# Nanobody edits against a Streptomyces ArsR family transcriptional regulator

Target, the ArsR family regulator: MAPASVATAGADAAQAGCSHTDTVARFFRALSDPTRLMLLEFILRGERTSAECVEHAGISQPRVSVHLSCLVDCGYVTARRDGKKLRYSVGDRRVADLVVLARALAADNASALDCCPRIPGTGSRDDAPAHPAP

Starting nanobody, numbered sequentially rather than by an antibody scheme: EVQLVESGGGLVQPGGSLRLSCAASDYTLSDFIVGWYRQAPGKGREFVAAILYLGTTLYADSVKGRFTISRDNSKNTVYLQMNSLRAEDTAVYYCAAARFLGPDMDYWGQGTQVTVSS

Structure prediction before any mutation:
Amino acid sequence: MAPASVATAGADAAQAGCSHTDTVARFFRALSDPTRLMLLEFILRGERTSAECVEHAGISQPRVSVHLSCLVDCGYVTARRDGKKLRYSVGDRRVADLVVLARALAADNASALDCCPRIPGTGSRDDAPAHPAP
Amino acid sequence: EVQLVESGGGLVQPGGSLRLSCAASDYTLSDFIVGWYRQAPGKGREFVAAILYLGTTLYADSVKGRFTISRDNSKNTVYLQMNSLRAEDTAVYYCAAARFLGPDMDYWGQGTQVTVSS
């Protein structure tokens, strides 16, 4: 049985229903949520469990689970089973470089971004403190 | 655990050059983002330069055009070439490594003194 993936991969790449620009746009949209970006940065520093991510984010476990699922489905992190736990890590080091470059560019343009009328700011978060003070 | 050792510091006149080295003995530095930071007397530690996983380089504005970070994977060493040195470059320079760049890097060297004296 010849693997269909060789011929199917060529056909999938030629699939007319998906644009490369739309795919890249969806990839970047995954990072537009500040909580999800913060979780990605936390995982970039080391492998984390769901429980560690919940503690770090300071929001409910179901909300963290949605963010982690998005990061996995969008290709930013991978999950591996460790008994009954899932452990999340960044498998592609290019993700670390991407986030560092984005931070550097955003810092270079902070005044423009802070005053941009077309990209609303999230401001300070009033709904809950991120973590209790030590 | 990554152990980082800096070398190459010293006393130099303004306009001079030095090359700092950062070596690791038990780990492959290309598995990390590697950065140089510096701390002048009475000041906080500040970012100087970093080399990312794919080799992209970042520099603080104060050193752009004068300093060059590079990596030699065959020697497991990261370098900071410092040209056109100024008195304000006087500091202890630290090599640091982490999986992700930030003010709280995972591993730090002991530091090497650079003194630029007119």

All structures and binding outcomes here are computational predictions, and none has been measured.

## CDR1 and CDR2 beside target Arg93

Q: Would D31S/Y53P hurt how this binder sticks to the target?

A: Yes, it is predicted to hurt badly, so the starting design remains the baseline. There, binder Asp31 forms a salt bridge with target Arg93, while binder Tyr53 rests against target Arg93, Ala96 and Asp97, with a backbone hydrogen bond to the last. The variant cannot be placed reliably. Serine removes a charge, and proline removes an aromatic ring and a backbone NH, so either edit could be responsible.

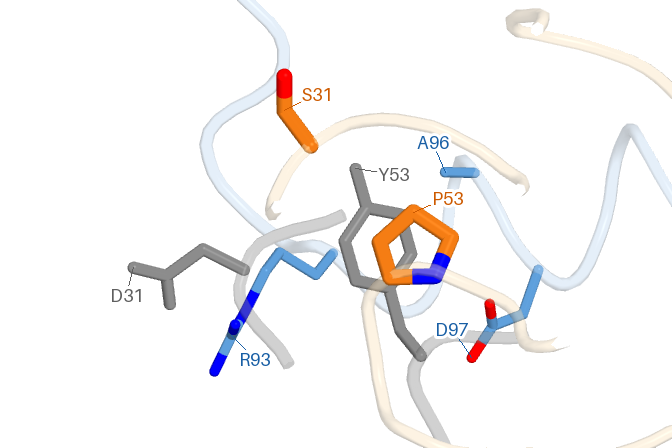
D31S/Y53P near target Arg93, Ala96 and Asp97, with old side chains gray, new ones orange and target residues blue. Here and below, any dashes link polar atoms that lie close in one sampled model; the discussion ignores those that don't recur across predictions.

## CDR3 near target Val100 and Arg103

Q: Is binding to the target preserved in the G102Y variant?

A: It is predicted to be preserved and improved, and G102Y joins the baseline. Binder Gly102 has no consistent contact, whereas tyrosine lies against target Val100 and Arg103 and makes a backbone hydrogen bond to target Arg45. Its ring plausibly covers surface that glycine cannot reach.

Elsewhere, binder Pro103 now touches target Arg45, and new backbone hydrogen bonds link binder Phe100 to that arginine and binder Ser30 to target Arg93.

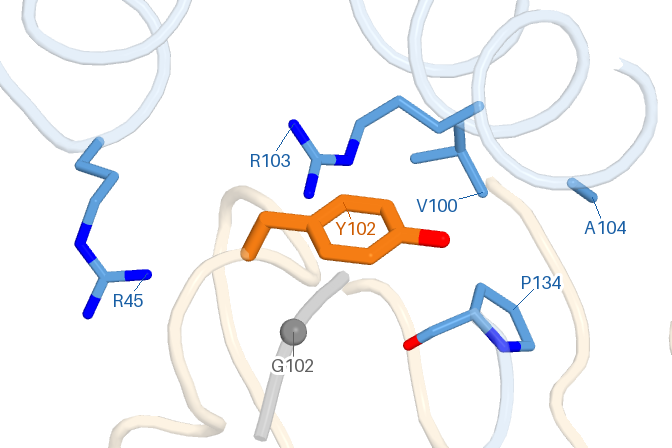
G102Y with target Arg45, Val100, Arg103, Ala104 and Pro134.

## Around target Arg93

Q: Is the D31N variant worth synthesizing if my goal is tighter binding?

A: Probably not; predicted binding looks unchanged, and the baseline keeps Asp31. Asparagine replaces the salt bridge to target Arg93 with a hydrogen bond and packing. This suggests that a neutral polar group of similar size can stand in for the charge.

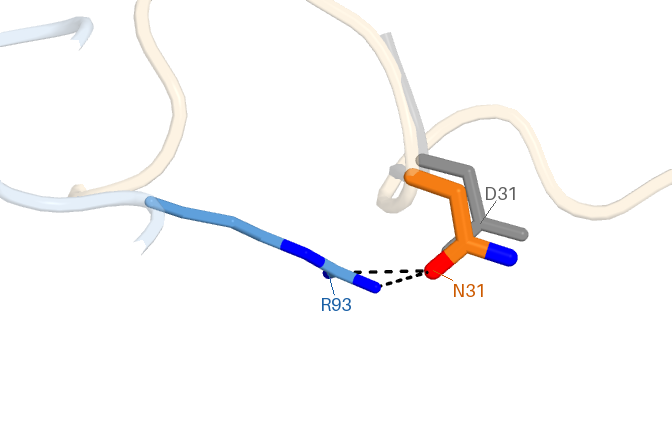
D31N beside target Arg93.

Q: Would Y53Q weaken the binder's hold?

A: Yes, a large loss is predicted, and the edit is dropped. Binder Tyr53's contacts with target Arg93, Ala96 and Asp97 give way to an uncertain pose. Glutamine retains a backbone NH and can form hydrogen bonds, so the missing feature is probably the flat ring.

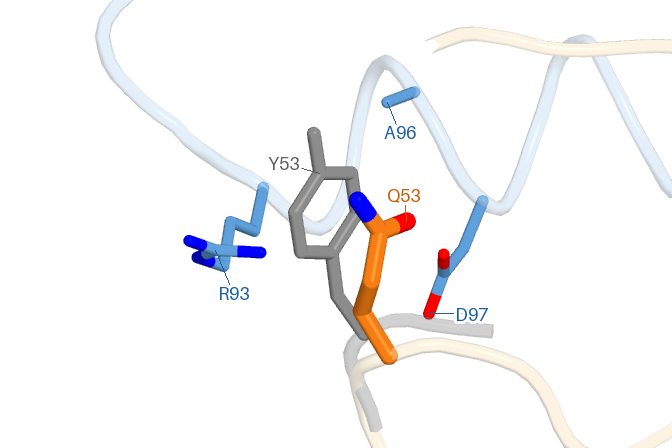
Y53Q with target Arg93, Ala96 and Asp97.

## CDR3 at target Arg45 and CDR2 at target Asp97

Q: Is binding preserved in the P103Y/D106Q variant?

A: No, it is predicted to fall sharply, and the baseline stands. Before the edits, binder Pro103 sits against target Arg45 and binder Asp106 forms a salt bridge with it. Afterward, no dependable pose emerges. Losing proline's rigidity or aspartate's charge could unsettle the loop, but this step cannot separate them.

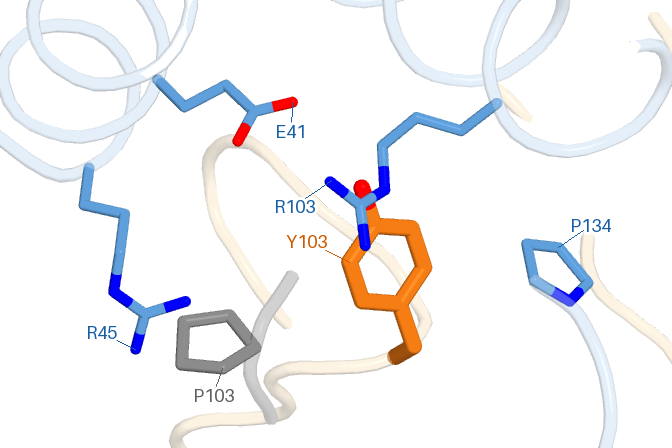
P103Y, laid onto the earlier design's pose, with target Glu41, Arg45, Arg103 and Pro134.

Q: Is Y53R/L54F worth making for tighter binding?

A: No, it is expected to bind far worse, and neither edit is kept. In the baseline, binder Leu54 extends Tyr53's patch by touching target Arg94 and making a backbone hydrogen bond to target Asp97. The variant's placement is unresolved. The new arginine may be repelled by target Arg93 and Arg94, and phenylalanine may fit poorly.

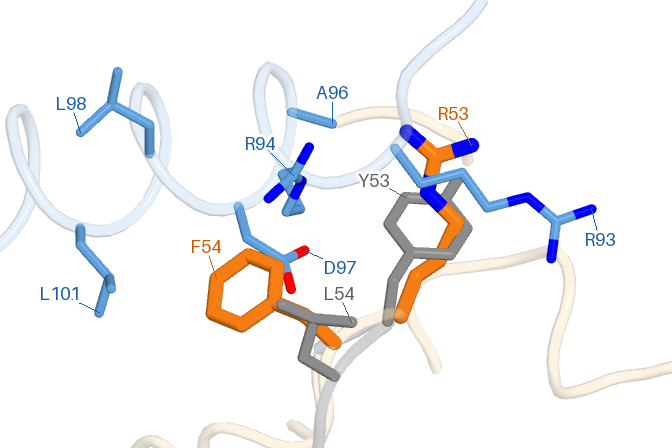
Y53R/L54F, laid onto the earlier design's pose, near target Arg93, Arg94, Ala96 and Asp97.

Q: Would L52M/D106Y hurt binding?

A: Yes, severely according to the prediction, so the baseline is unchanged. Binder Leu52 nestles against target Asp97, Val100 and Leu101, and binder Asp106 pairs with target Arg45. The variant has no trustworthy pose. Flexible methionine may fit less snugly than branched leucine, and tyrosine cannot supply the salt bridge, but the share of each is unknown.

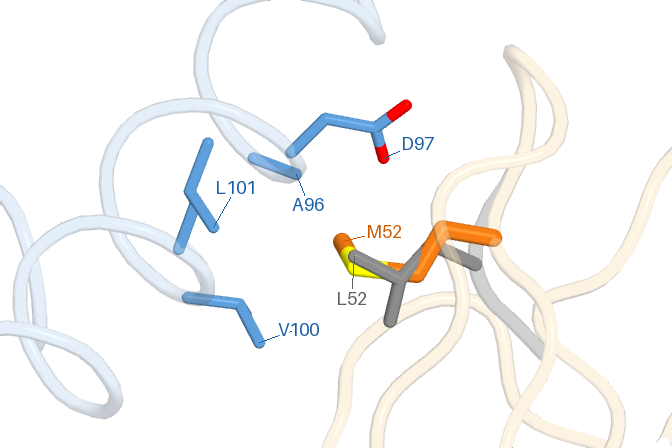
L52M with target Ala96, Asp97, Val100 and Leu101.

Q: Is binding preserved with L52M/L54R?

A: No, computed binding is greatly reduced, and both edits are discarded. The binder's leucines cover target Arg94, Asp97, Val100 and Leu101, while their replacements cannot be positioned with confidence. Charge repulsion from target Arg94 is a plausible cause. L52M also appears in the previous step, but without a test alone it cannot be assigned the blame.

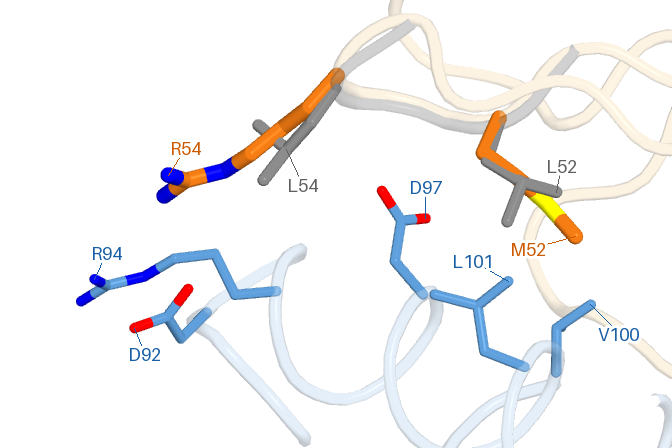
L52M/L54R, laid onto the earlier design's pose, near target Arg94, Asp97, Val100 and Leu101.

Q: Is Y53D worth synthesizing to gain affinity?

A: No, it is predicted to bind much worse, so binder Tyr53 stays. An acid beside target Arg93 looks attractive, yet no reliable complex results. Short aspartate probably cannot replace the ring's packing against target Arg93 and Ala96, and it may repel target Asp97.

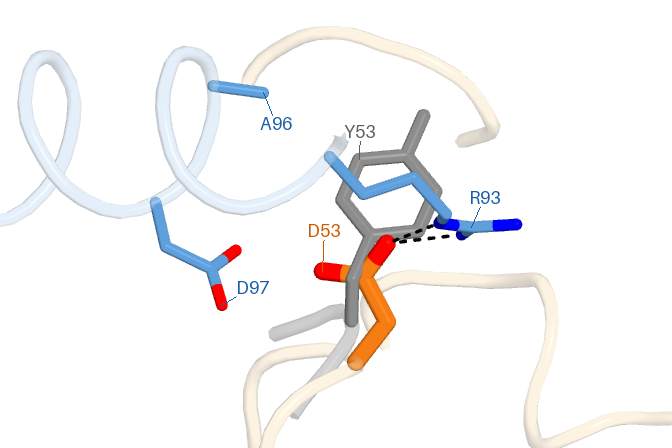
Y53D with target Arg93, Ala96 and Asp97.

Q: Would Y53W hurt how the binder sticks?

A: Yes, a steep drop is predicted, and the baseline again keeps tyrosine. Tryptophan finds no convincing position in its place against target Arg93, Ala96 and Asp97. Aromatic character alone therefore seems insufficient, and tyrosine's size, shape or hydroxyl may matter.

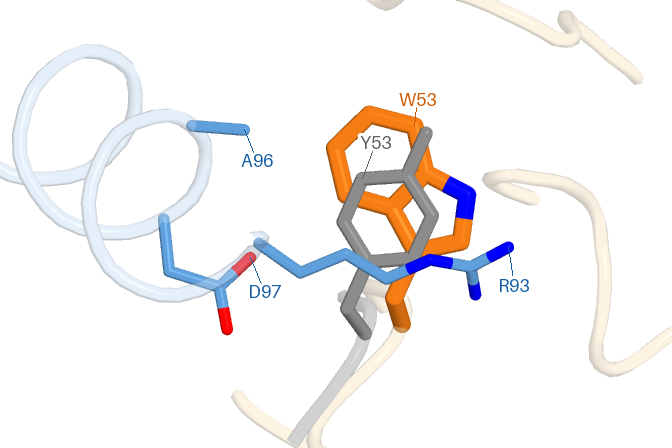
Y53W with target Arg93, Ala96 and Asp97.

## CDR3 along target Glu41 to Arg45

Q: Is binding preserved in the D106A variant?

A: No, it is predicted to be reduced, and binder Asp106 is retained. Alanine gives up the salt bridge to target Arg45 and makes no lasting contact. Binder Phe100 also loses its backbone hydrogen bond to that arginine and its contact with target Ala96, while binder Leu101 leaves target Val100. The salt bridge may thus help seat the whole loop.

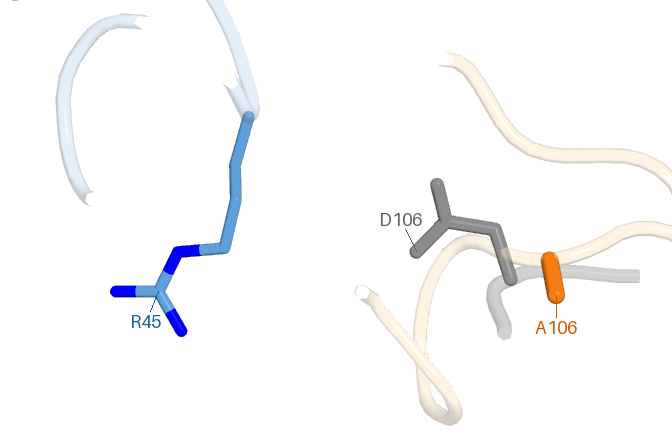
D106A beside target Arg45.

Q: Is F100Y worth synthesizing for tighter binding?

A: Yes, likely so: predicted binding improves, and F100Y enters the baseline. Both rings lie against target Glu41, Leu44, Arg45, Ala96, Val99 and Val100. Tyrosine adds a hydrogen bond to target Glu41, so the gain probably comes from its hydroxyl finding a partner while the ring's packing survives.

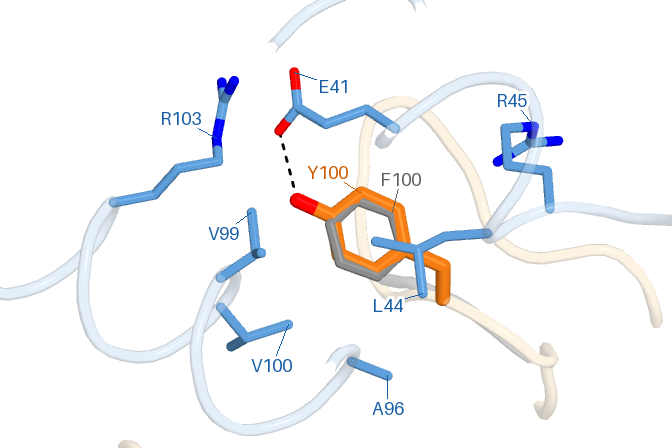
F100Y with target Glu41, Leu44, Arg45, Ala96, Val99, Val100 and Arg103.

Q: Would Y102P hurt binding?

A: Yes, the predicted loss is large, and binder Tyr102 stays. Its packing against target Val100 and Arg103 disappears, and its backbone hydrogen bond to target Arg45 dwindles to a glancing contact. Binder Pro103, Asp104 and Asp106 also lose hold of that arginine. Proline lacks a backbone NH and restricts the chain, which could explain why the damage spreads.

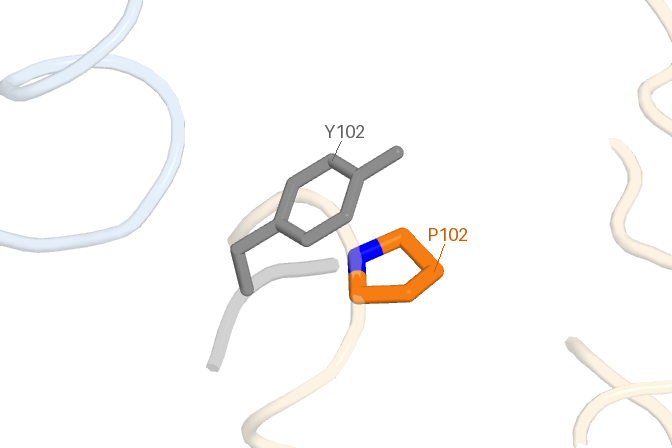
Y102P, with the old binder laid onto the new pose and no target residue close enough to draw.

## CDR2 and CDR3 along target Arg93 to Ala104

Q: Is binding preserved in the L54E/L101V variant?

A: It is preserved and improved in the prediction, and both edits are carried forward. Binder Glu54 keeps leucine's contact with target Arg94 and the backbone hydrogen bond to target Asp97, while binder Val101 still touches target Val100. Binder Leu58 gains contact with target Ala104, and binder Tyr102 loses target Val100.

These contacts do not clearly explain the gain. Glutamate may suit the nearby positive charge, but no salt bridge appears, and neither edit is tested alone.

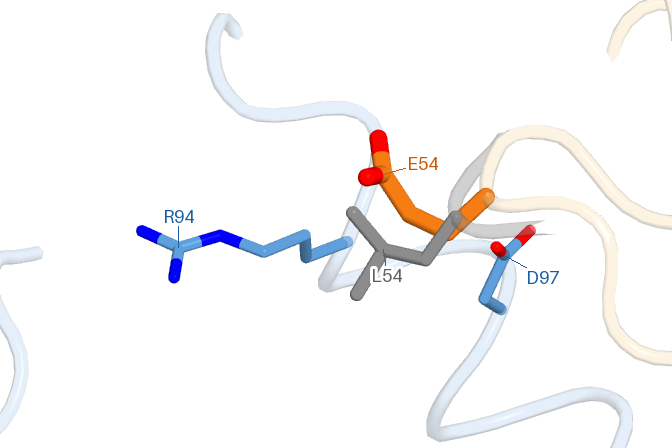
L54E with target Arg94 and Asp97.

Q: Is Y53R worth making on this baseline?

A: No, it is expected to bind far worse and is set aside. Binder Tyr53's fit against target Arg93, Ala96 and Asp97 is replaced by no credible pose, perhaps through poor shape or charge repulsion. Earlier this edit came with L54F; here it suffices for the loss.

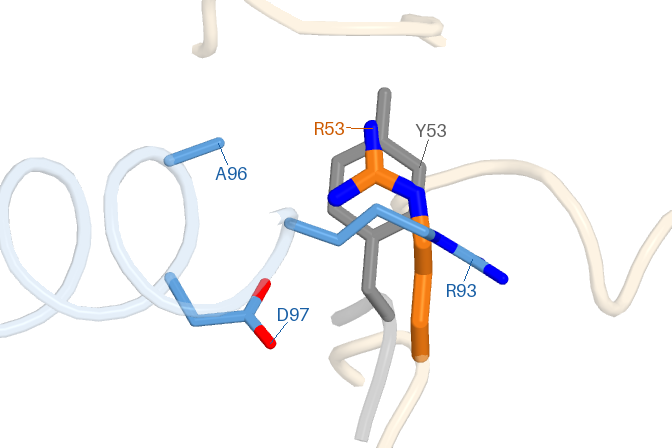
Y53R with target Arg93, Ala96 and Asp97.

Q: Would V101M hurt how this binder sticks?

A: No, it is predicted to have no real effect, and the baseline keeps Val101. Either side chain touches target Val100. Binder Tyr102 regains contact with that valine, while binder framework residue Phe47 loses target Pro134. The position seems to tolerate different hydrophobic shapes.

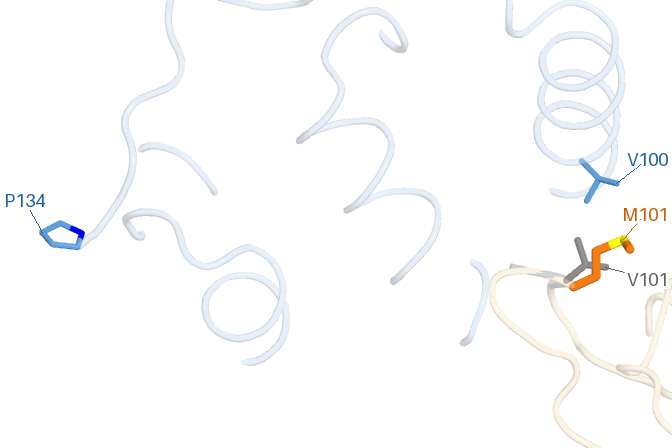
V101M with target Val100 and Pro134.

## The whole interface

The best design carries L54E/F100Y/L101V/G102Y. It is predicted to bind far better than the start, with moderate confidence in the modelled interface.

Final sequence: EVQLVESGGGLVQPGGSLRLSCAASDYTLSDFIVGWYRQAPGKGREFVAAILYEGTTLYADSVKGRFTISRDNSKNTVYLQMNSLRAEDTAVYYCAAARYVYPDMDYWGQGTQVTVSS

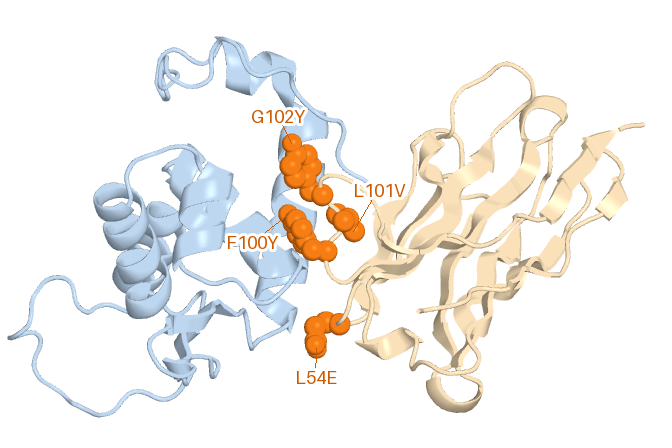
The final complex, with the target pale blue, the binder pale orange and side chains that differ from the start as orange spheres.

In CDR3, the predictions favor tyrosine at binder position 100, to cover the patch around target Leu44 and Val99 and hydrogen-bond to target Glu41. They also favor binder Tyr102 against target Arg103, and binder Asp106 paired with target Arg45, on which much of the loop converges. Binder position 101 accepts valine or methionine.

In CDR2, they favor binder Tyr53 over every replacement tried. Binder Leu52 is the cautious choice, and Glu54 is supported only together with Val101. In CDR1, aspartate or asparagine at position 31 suits target Arg93.

For the binder, the predictions argue against replacing Tyr53, putting proline at 102 or removing the acid at 106, and more tentatively against adding positive charge opposite target Arg93 and Arg94.